Reshaping a minibinder for the thioesterase YbgC

The target is the acyl-CoA thioester hydrolase YbgC from Gammaproteobacteria: MPESLAEFRLPIRVYVEDTDAGGIVFYANYLKYMERARTELMRSLGFDKPALFDDMQFVVSQVSLKYHSPAILDDQISVTAVLSKASRVTFEMTQHVFRGDELLVEGWVKVACINSTSKRPQGMPKPMFNALTENFNQQA

The starting design is a 73-residue minibinder: HDFFAFEFSFSRRIIMALYEVLKYLLDESFGIFEFTVTVDLPDGGEEETATVPANKEEMEKYIEKLEEELEKQ

The site has a helical part, including target Tyr27, Ala28, Leu31, Lys32 and Glu35, beside a strand running from Val59 to Tyr67. The binder lays its first helix against the helical part and pairs its first strand with the target's through backbone hydrogen bonds. Every structure here is modelled, so read each effect on binding as a prediction, not a measurement.

Each candidate is built on the running best and compared with it. Replacements always refer to binder positions.

Problem: Would you expect I32L/F35L to destabilise the binder–target complex?

Solution: No, the complex is predicted to be more stable. Binder residue 35 trades packing on target Ser61 for the more hydrophobic Val63, plausibly a better match for leucine. Loop residue 32 stays peripheral, grazing target Ser61 instead of Val59, Ala112 and Ile114. Binder Val21, Leu25 and Phe30 also gain packing, on target Tyr27, Val63 and Val59 respectively. Both replacements carry forward into the running best.

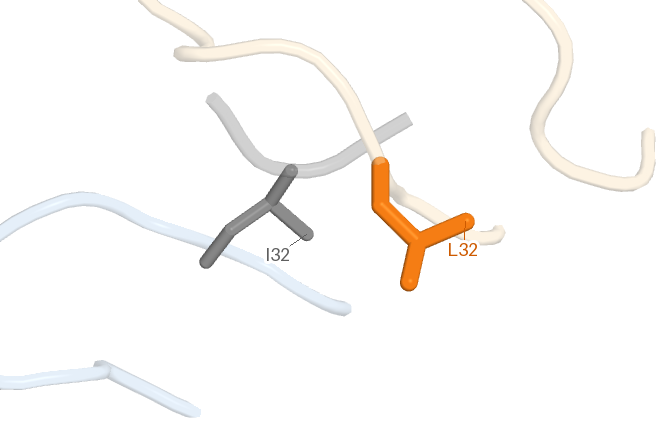
I32L, with the old binder laid onto the new pose and no target residue near enough to draw; close-ups show old side chains in gray, new ones in orange and target residues in blue. In every panel, a dashed line is a polar contact in that particular model; some don't hold up in repeat predictions, and the text doesn't count them.

Problem: Tell me whether V21T/E34T affects how the binder binds the target.

Solution: It seems to: predicted binding weakens. Binder Val21 packs on target Tyr27, Leu31 and Leu65, whereas threonine keeps only Leu31. Binder Leu25 also loses target Val63. Residue 34 retains its backbone bond to Val63, so the likelier culprit is the hydroxyl placed in a greasy patch at 21.

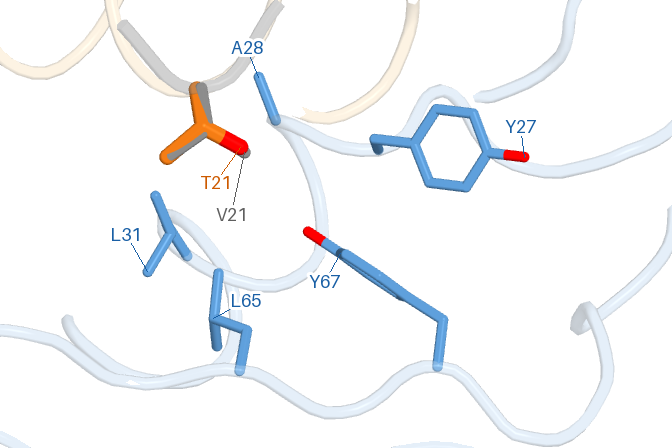
V21T beside target Tyr27, Ala28, Leu31, Leu65 and Tyr67.

Problem: Explain how A17W/T38Q changes binding to the target.

Solution: It erodes predicted binding severely, and the binder no longer models in a reliable position. Binder Ala17 sits against target Tyr27 and Tyr67, where tryptophan may not fit. Binder Thr38 pairs with target Leu65 and Tyr67 and packs on Lys66, and glutamine favours strands less than threonine does. Either could be responsible.

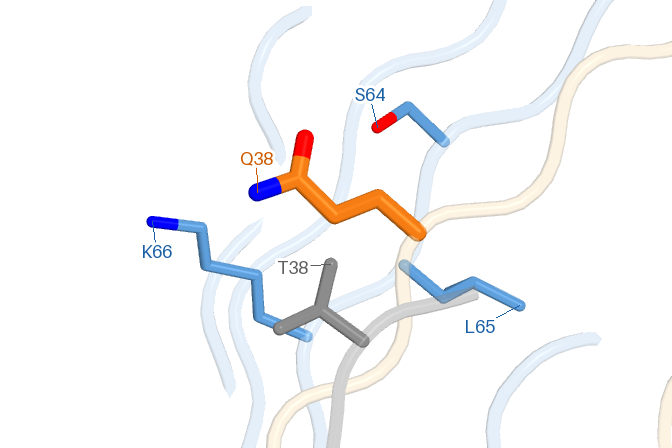
T38Q, laid onto the earlier design's pose, beside target Ser64, Leu65 and Lys66.

Problem: How is the thermodynamic favourability of binding affected by M16Q/E20K?

Solution: It is predicted to drop sharply, with no trustworthy placement of the binder. Binder Glu20 packs on target Phe26 and Tyr27 and hydrogen-bonds to the backbone of Tyr27 and Ala28. A carboxylate can accept bonds from backbone amides, which lysine's amine cannot. Glutamine also makes the contact between binder residue 16 and Tyr27 more polar, so the blame may be shared.

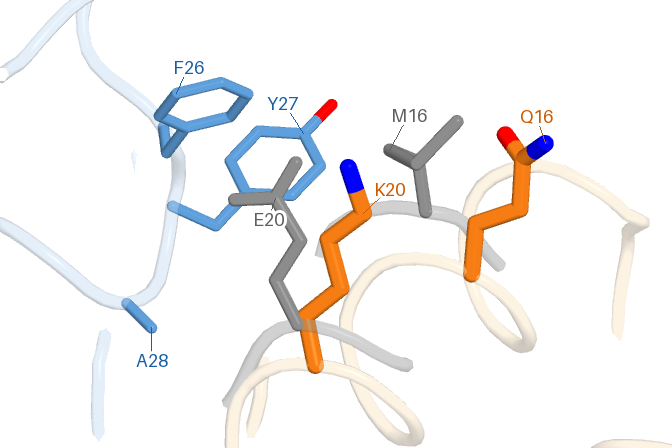
E20K and M16Q beside target Phe26, Tyr27 and Ala28.

Problem: Could you check whether L25F/F33L gives the target a stronger partner than the running best?

Solution: Yes, a stronger partner is predicted. Binder Phe25 keeps leucine's contacts with target Leu31 and Val63 and adds Val60, apparently filling this hydrophobic patch more fully. Binder residue 33 swaps packing on target Ser61 for a backbone hydrogen bond to it. Although binder Val21 loses target Tyr27, the pair comes out ahead and joins the running best.

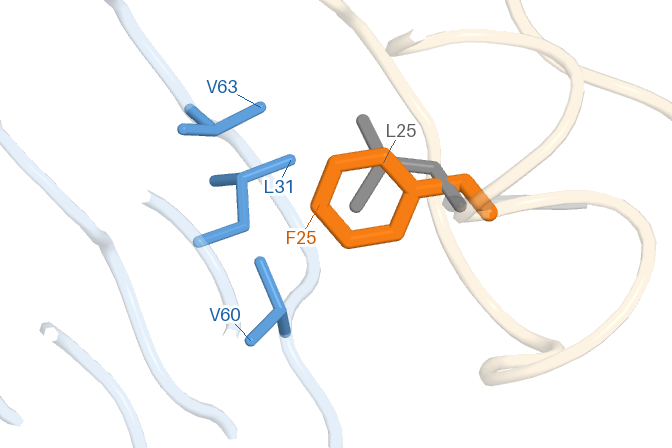
L25F beside target Leu31, Val60 and Val63.

Problem: Would you expect Y24G/F30Y to destabilise the complex?

Solution: Yes, the model suggests it does. Binder Tyr24 packs on target Leu31 and Lys32, while glycine makes no lasting contact and tends to loosen helices. Binder residue 30 only brushes target Val59 and Val60 with either ring, which points to position 24 as the main cost.

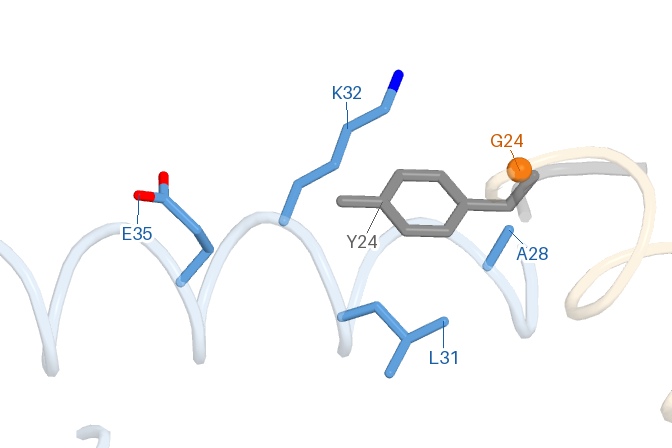
Y24G beside target Ala28, Leu31, Lys32 and Glu35.

Problem: Tell me whether R13K/Y24F affects how the binder binds.

Solution: It doesn't appear to: predicted binding is about level. Binder Phe24 packs on target Leu31 and Lys32 just as tyrosine does, so the hydroxyl seems dispensable in this pose. Binder Arg13 only skims target Tyr27, Tyr67 and His68, and lysine still skims Tyr27. The running best stays.

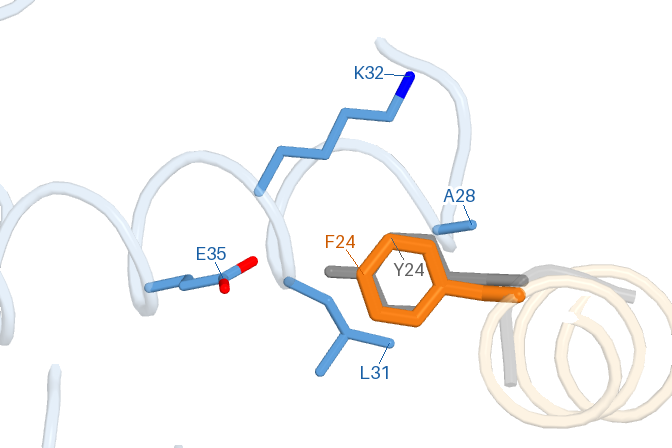
Y24F beside target Ala28, Leu31, Lys32 and Glu35.

Problem: Explain briefly how V21F/L32T changes binding.

Solution: It is predicted to erode binding badly. Binder Phe21 adds target Tyr27, Ala28 and Tyr67 to valine's Leu31 and Leu65, but binder Ala17 loses Tyr67. The ring may be crowding the interface despite touching more of it. Binder Thr32 also gives up leucine's packing on target Gln62, so the cause is not isolated.

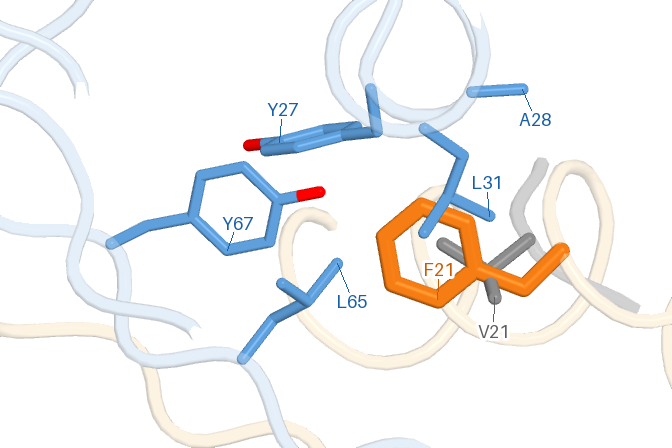
V21F beside target Tyr27, Ala28, Leu31, Leu65 and Tyr67.

Problem: How does V21I/L35I affect the thermodynamic favourability of binding?

Solution: It is essentially unaffected in the model. Binder Ile21 keeps target Leu31 and Leu65 and adds Ala28, while binder Ile35 packs on target Val63 as leucine does. Both positions seem to tolerate a similar aliphatic side chain. Neither replacement is kept.

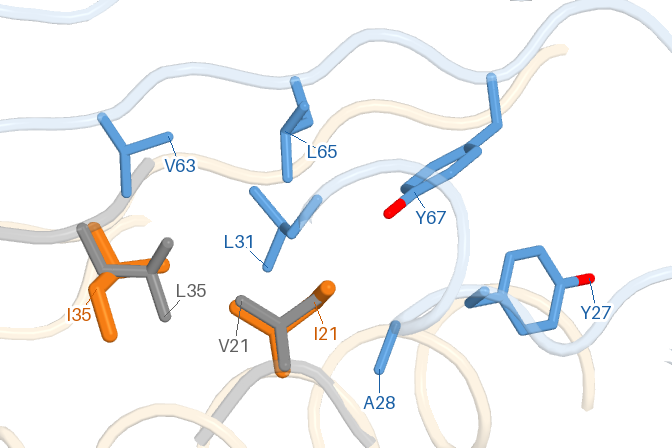
V21I and L35I beside target Tyr27, Ala28, Leu31, Val63, Leu65 and Tyr67.

Problem: If you have time, could you check whether R13K/Y24H gives the target a stronger partner?

Solution: No, a roughly equivalent one is predicted. Binder His24 holds on to target Leu31 but not Lys32, and binder Lys13 again just grazes Tyr27. Taken with the glycine and phenylalanine candidates, this suggests that a ring covering Leu31 is enough at 24. The running best is unchanged.

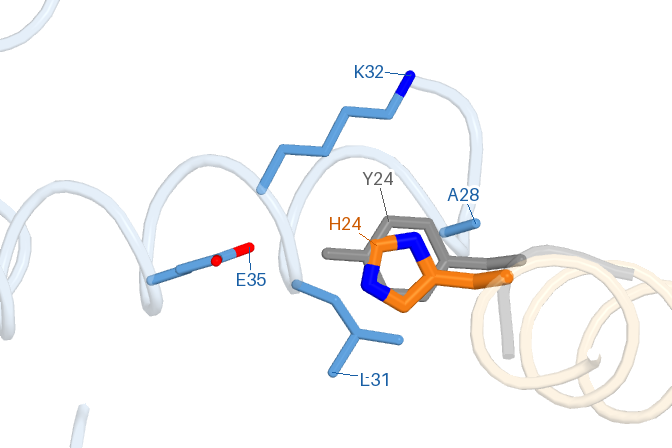
Y24H beside target Ala28, Leu31, Lys32 and Glu35.

Problem: Would you expect F30I/D40S to destabilise the complex?

Solution: No, predicted stability stays about the same. Binder Ser40 loses aspartate's hydrogen bond and packing with target His68 but keeps the backbone bond to Tyr67, probably the more important link. Binder residue 30 remains marginal, brushing target Val59 and no longer Val60. The pair is not adopted.

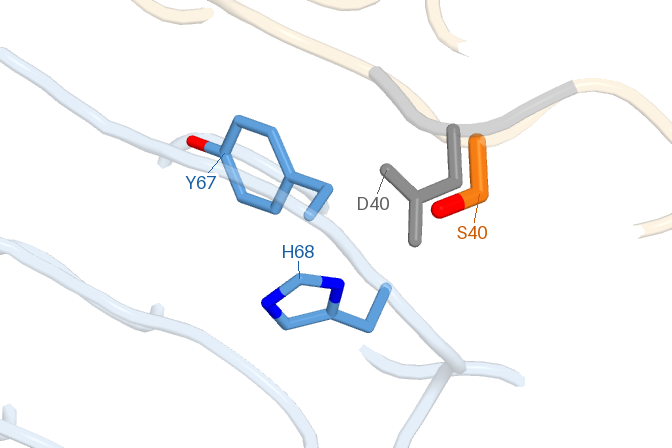
D40S beside target Tyr67 and His68.

Problem: Tell me whether L32A affects how the binder binds.

Solution: Apparently not: modelled binding hardly moves. Binder Leu32 packs on target Gln62, whereas alanine only grazes Ser61. Binder Glu34 takes over the Gln62 contact, which may compensate. Leucine stays, though this pose does not seem to need it.

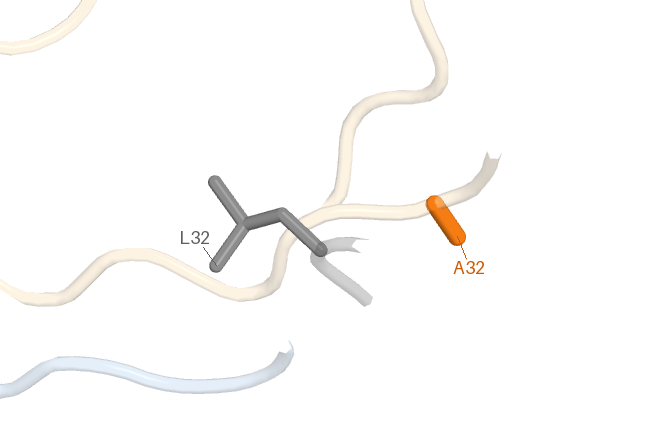
L32A, with the old binder laid onto the new pose and no target residue near enough to draw.

Problem: How does L33N/V39Y change binding?

Solution: It erodes predicted binding. Binder Asn33 keeps the backbone bond to target Ser61, and binder Tyr39 adds target Tyr27 to valine's contact with Tyr67. These contacts don't explain the decline, though crowding at 39 or the loss of a hydrophobic side chain at 33 might.

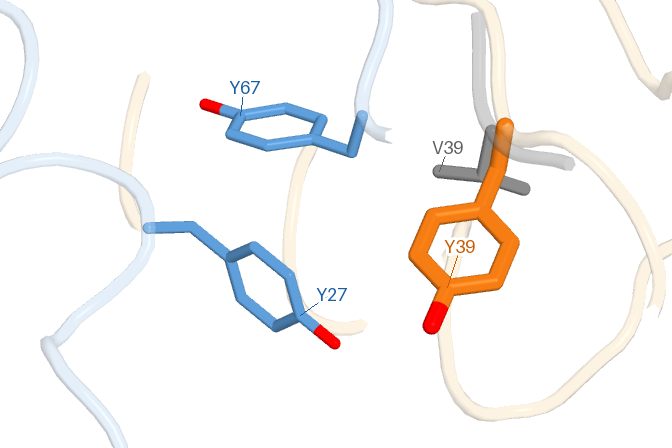
V39Y beside target Tyr27 and Tyr67.

Problem: How is the thermodynamic favourability of binding affected by L32V/V39N?

Solution: It goes down steeply in the prediction. Binder Asn39 scarcely reaches target Tyr67, on which valine packs, and asparagine is a poor strand former. Binder Val32 loses target Gln62, but so does the harmless alanine. That makes 39 the stronger suspect, although valine's branching could also strain the loop at 32.

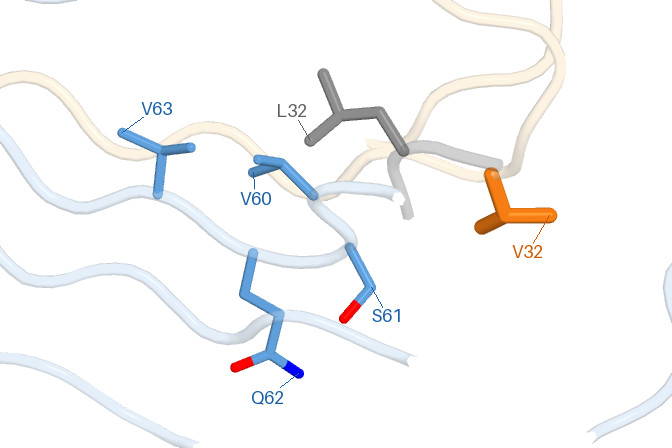
L32V beside target Val60, Ser61, Gln62 and Val63.

Problem: Could you check whether L32Y/L35N gives the target a stronger partner than the running best?

Solution: No, a weaker one is predicted. Binder Tyr32 leaves target Gln62 for Val59, Ile114 and Lys119, while binder Asn35 loses leucine's packing on Val63 and finds no stable substitute. The binder shifts: its Glu34 and Thr36 lose backbone bonds to target Val63 and Leu65, and its Thr38 pairs with Val63. Tyrosine's new contacts may not repay the loss of a hydrophobic anchor at 35.

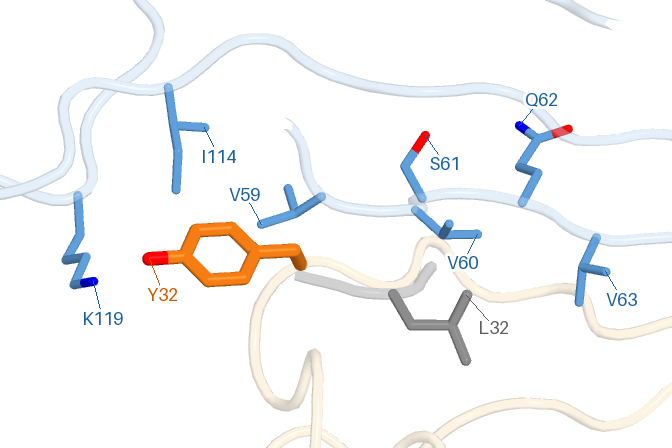
L32Y beside target Val59, Val60, Ser61, Gln62, Val63, Ile114 and Lys119.

Problem: Would you expect L35F to destabilise the complex?

Solution: Yes, it is predicted to be less stable. Both side chains pack on target Val63, and binder Glu47 even gains a salt bridge to target Lys66, so the contacts offer no clear reason. Still, this lone reversal shows that the model prefers leucine here, perhaps for its smaller size, and suggests F35L contributed to the first candidate's gain.

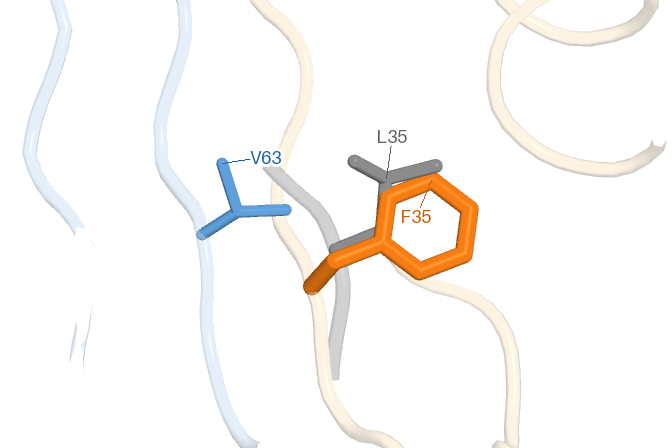
L35F beside target Val63.

Problem: Tell me whether E28R affects how the binder binds.

Solution: It seems to: predicted binding improves greatly. Binder Glu28 has no persistent target contact, and arginine only lightly touches target Glu35 and Val59. Turning a negative charge positive near Glu35 plausibly helps, though so slight a contact hardly explains the size of the gain.

The binder also shifts. Its Leu32 now packs on target Val59, its Leu35 moves from Val63 to Ser61, and its Thr36 forms a backbone bond with Ser61. Binder Glu34 loses its bond to target Val63, and binder Ala17 leaves Tyr67. This candidate becomes the running best.

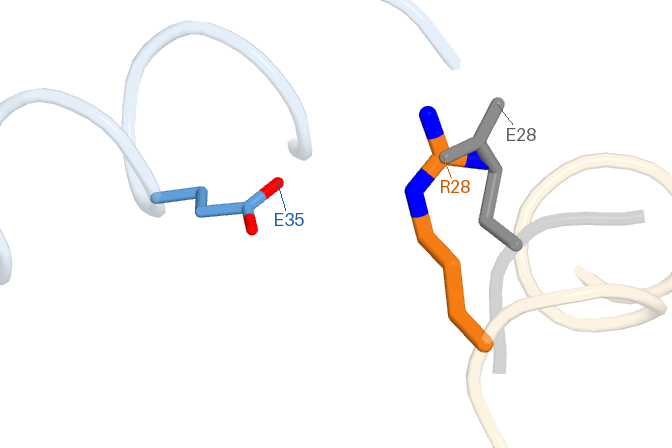
E28R beside target Glu35.

Problem: Explain how G31E/E34T changes binding.

Solution: It erodes predicted binding. Binder Gly31 grazes target Lys119, while glutamate brushes Val60 and Ser61 instead. Binder residue 34 goes from skimming Ser61 to a backbone bond with Val63. The binder slides back towards its previous pose, undoing the new contacts of its Leu32, Leu35 and Thr36. Glycine may permit a loop shape that the newer pose needs, but neither replacement is tested alone.

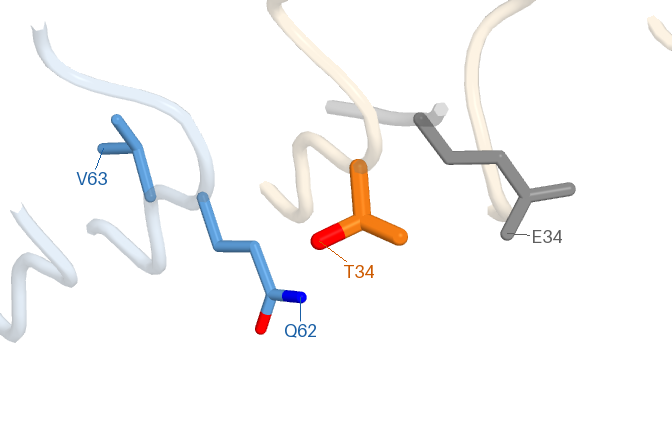
E34T, with the old binder laid onto the new pose, beside target Gln62 and Val63.

The best design overall carries L25F/E28R/I32L/F33L/F35L. It has a confidently modelled interface and is predicted to bind far better than the start.

Its sequence is: HDFFAFEFSFSRRIIMALYEVLKYFLDRSFGLLELTVTVDLPDGGEEETATVPANKEEMEKYIEKLEEELEKQ

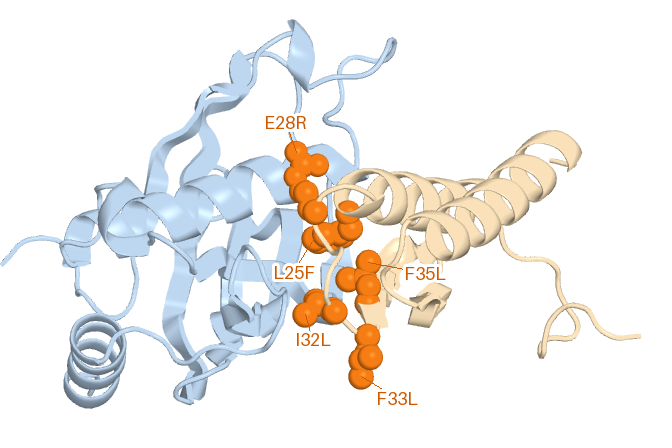
The whole final complex, with the target in pale blue, the binder in pale orange and side chains that differ from the start as orange spheres.

So what does this target want? The predictions favour a binder strand paired along the target's edge, with binder Thr36, Thr38 and Asp40 making backbone bonds to target Ser61, Val63, Leu65 and Tyr67. They favour leucine at binder 35, with isoleucine tolerated in the earlier pose, and a compact hydrophobic valine at 39 against target Tyr67.

On the binder helix, they favour keeping Met16 and the small Ala17 against target Tyr27, and Glu20 bonded to the target backbone. Position 21 suits valine or isoleucine, 24 a ring over target Leu31, and 25 phenylalanine against target Leu31, Val60 and Val63. In the loop, the clearest preference is arginine over glutamate at binder 28, near target Glu35.

The predictions disfavour phenylalanine at binder 35. With less certainty, because these replacements come in pairs, they also disfavour bulky rings at 17, 21 and 39, polar side chains at 21, 35 and 39, lysine at 20, glycine at 24 and glutamate at 31.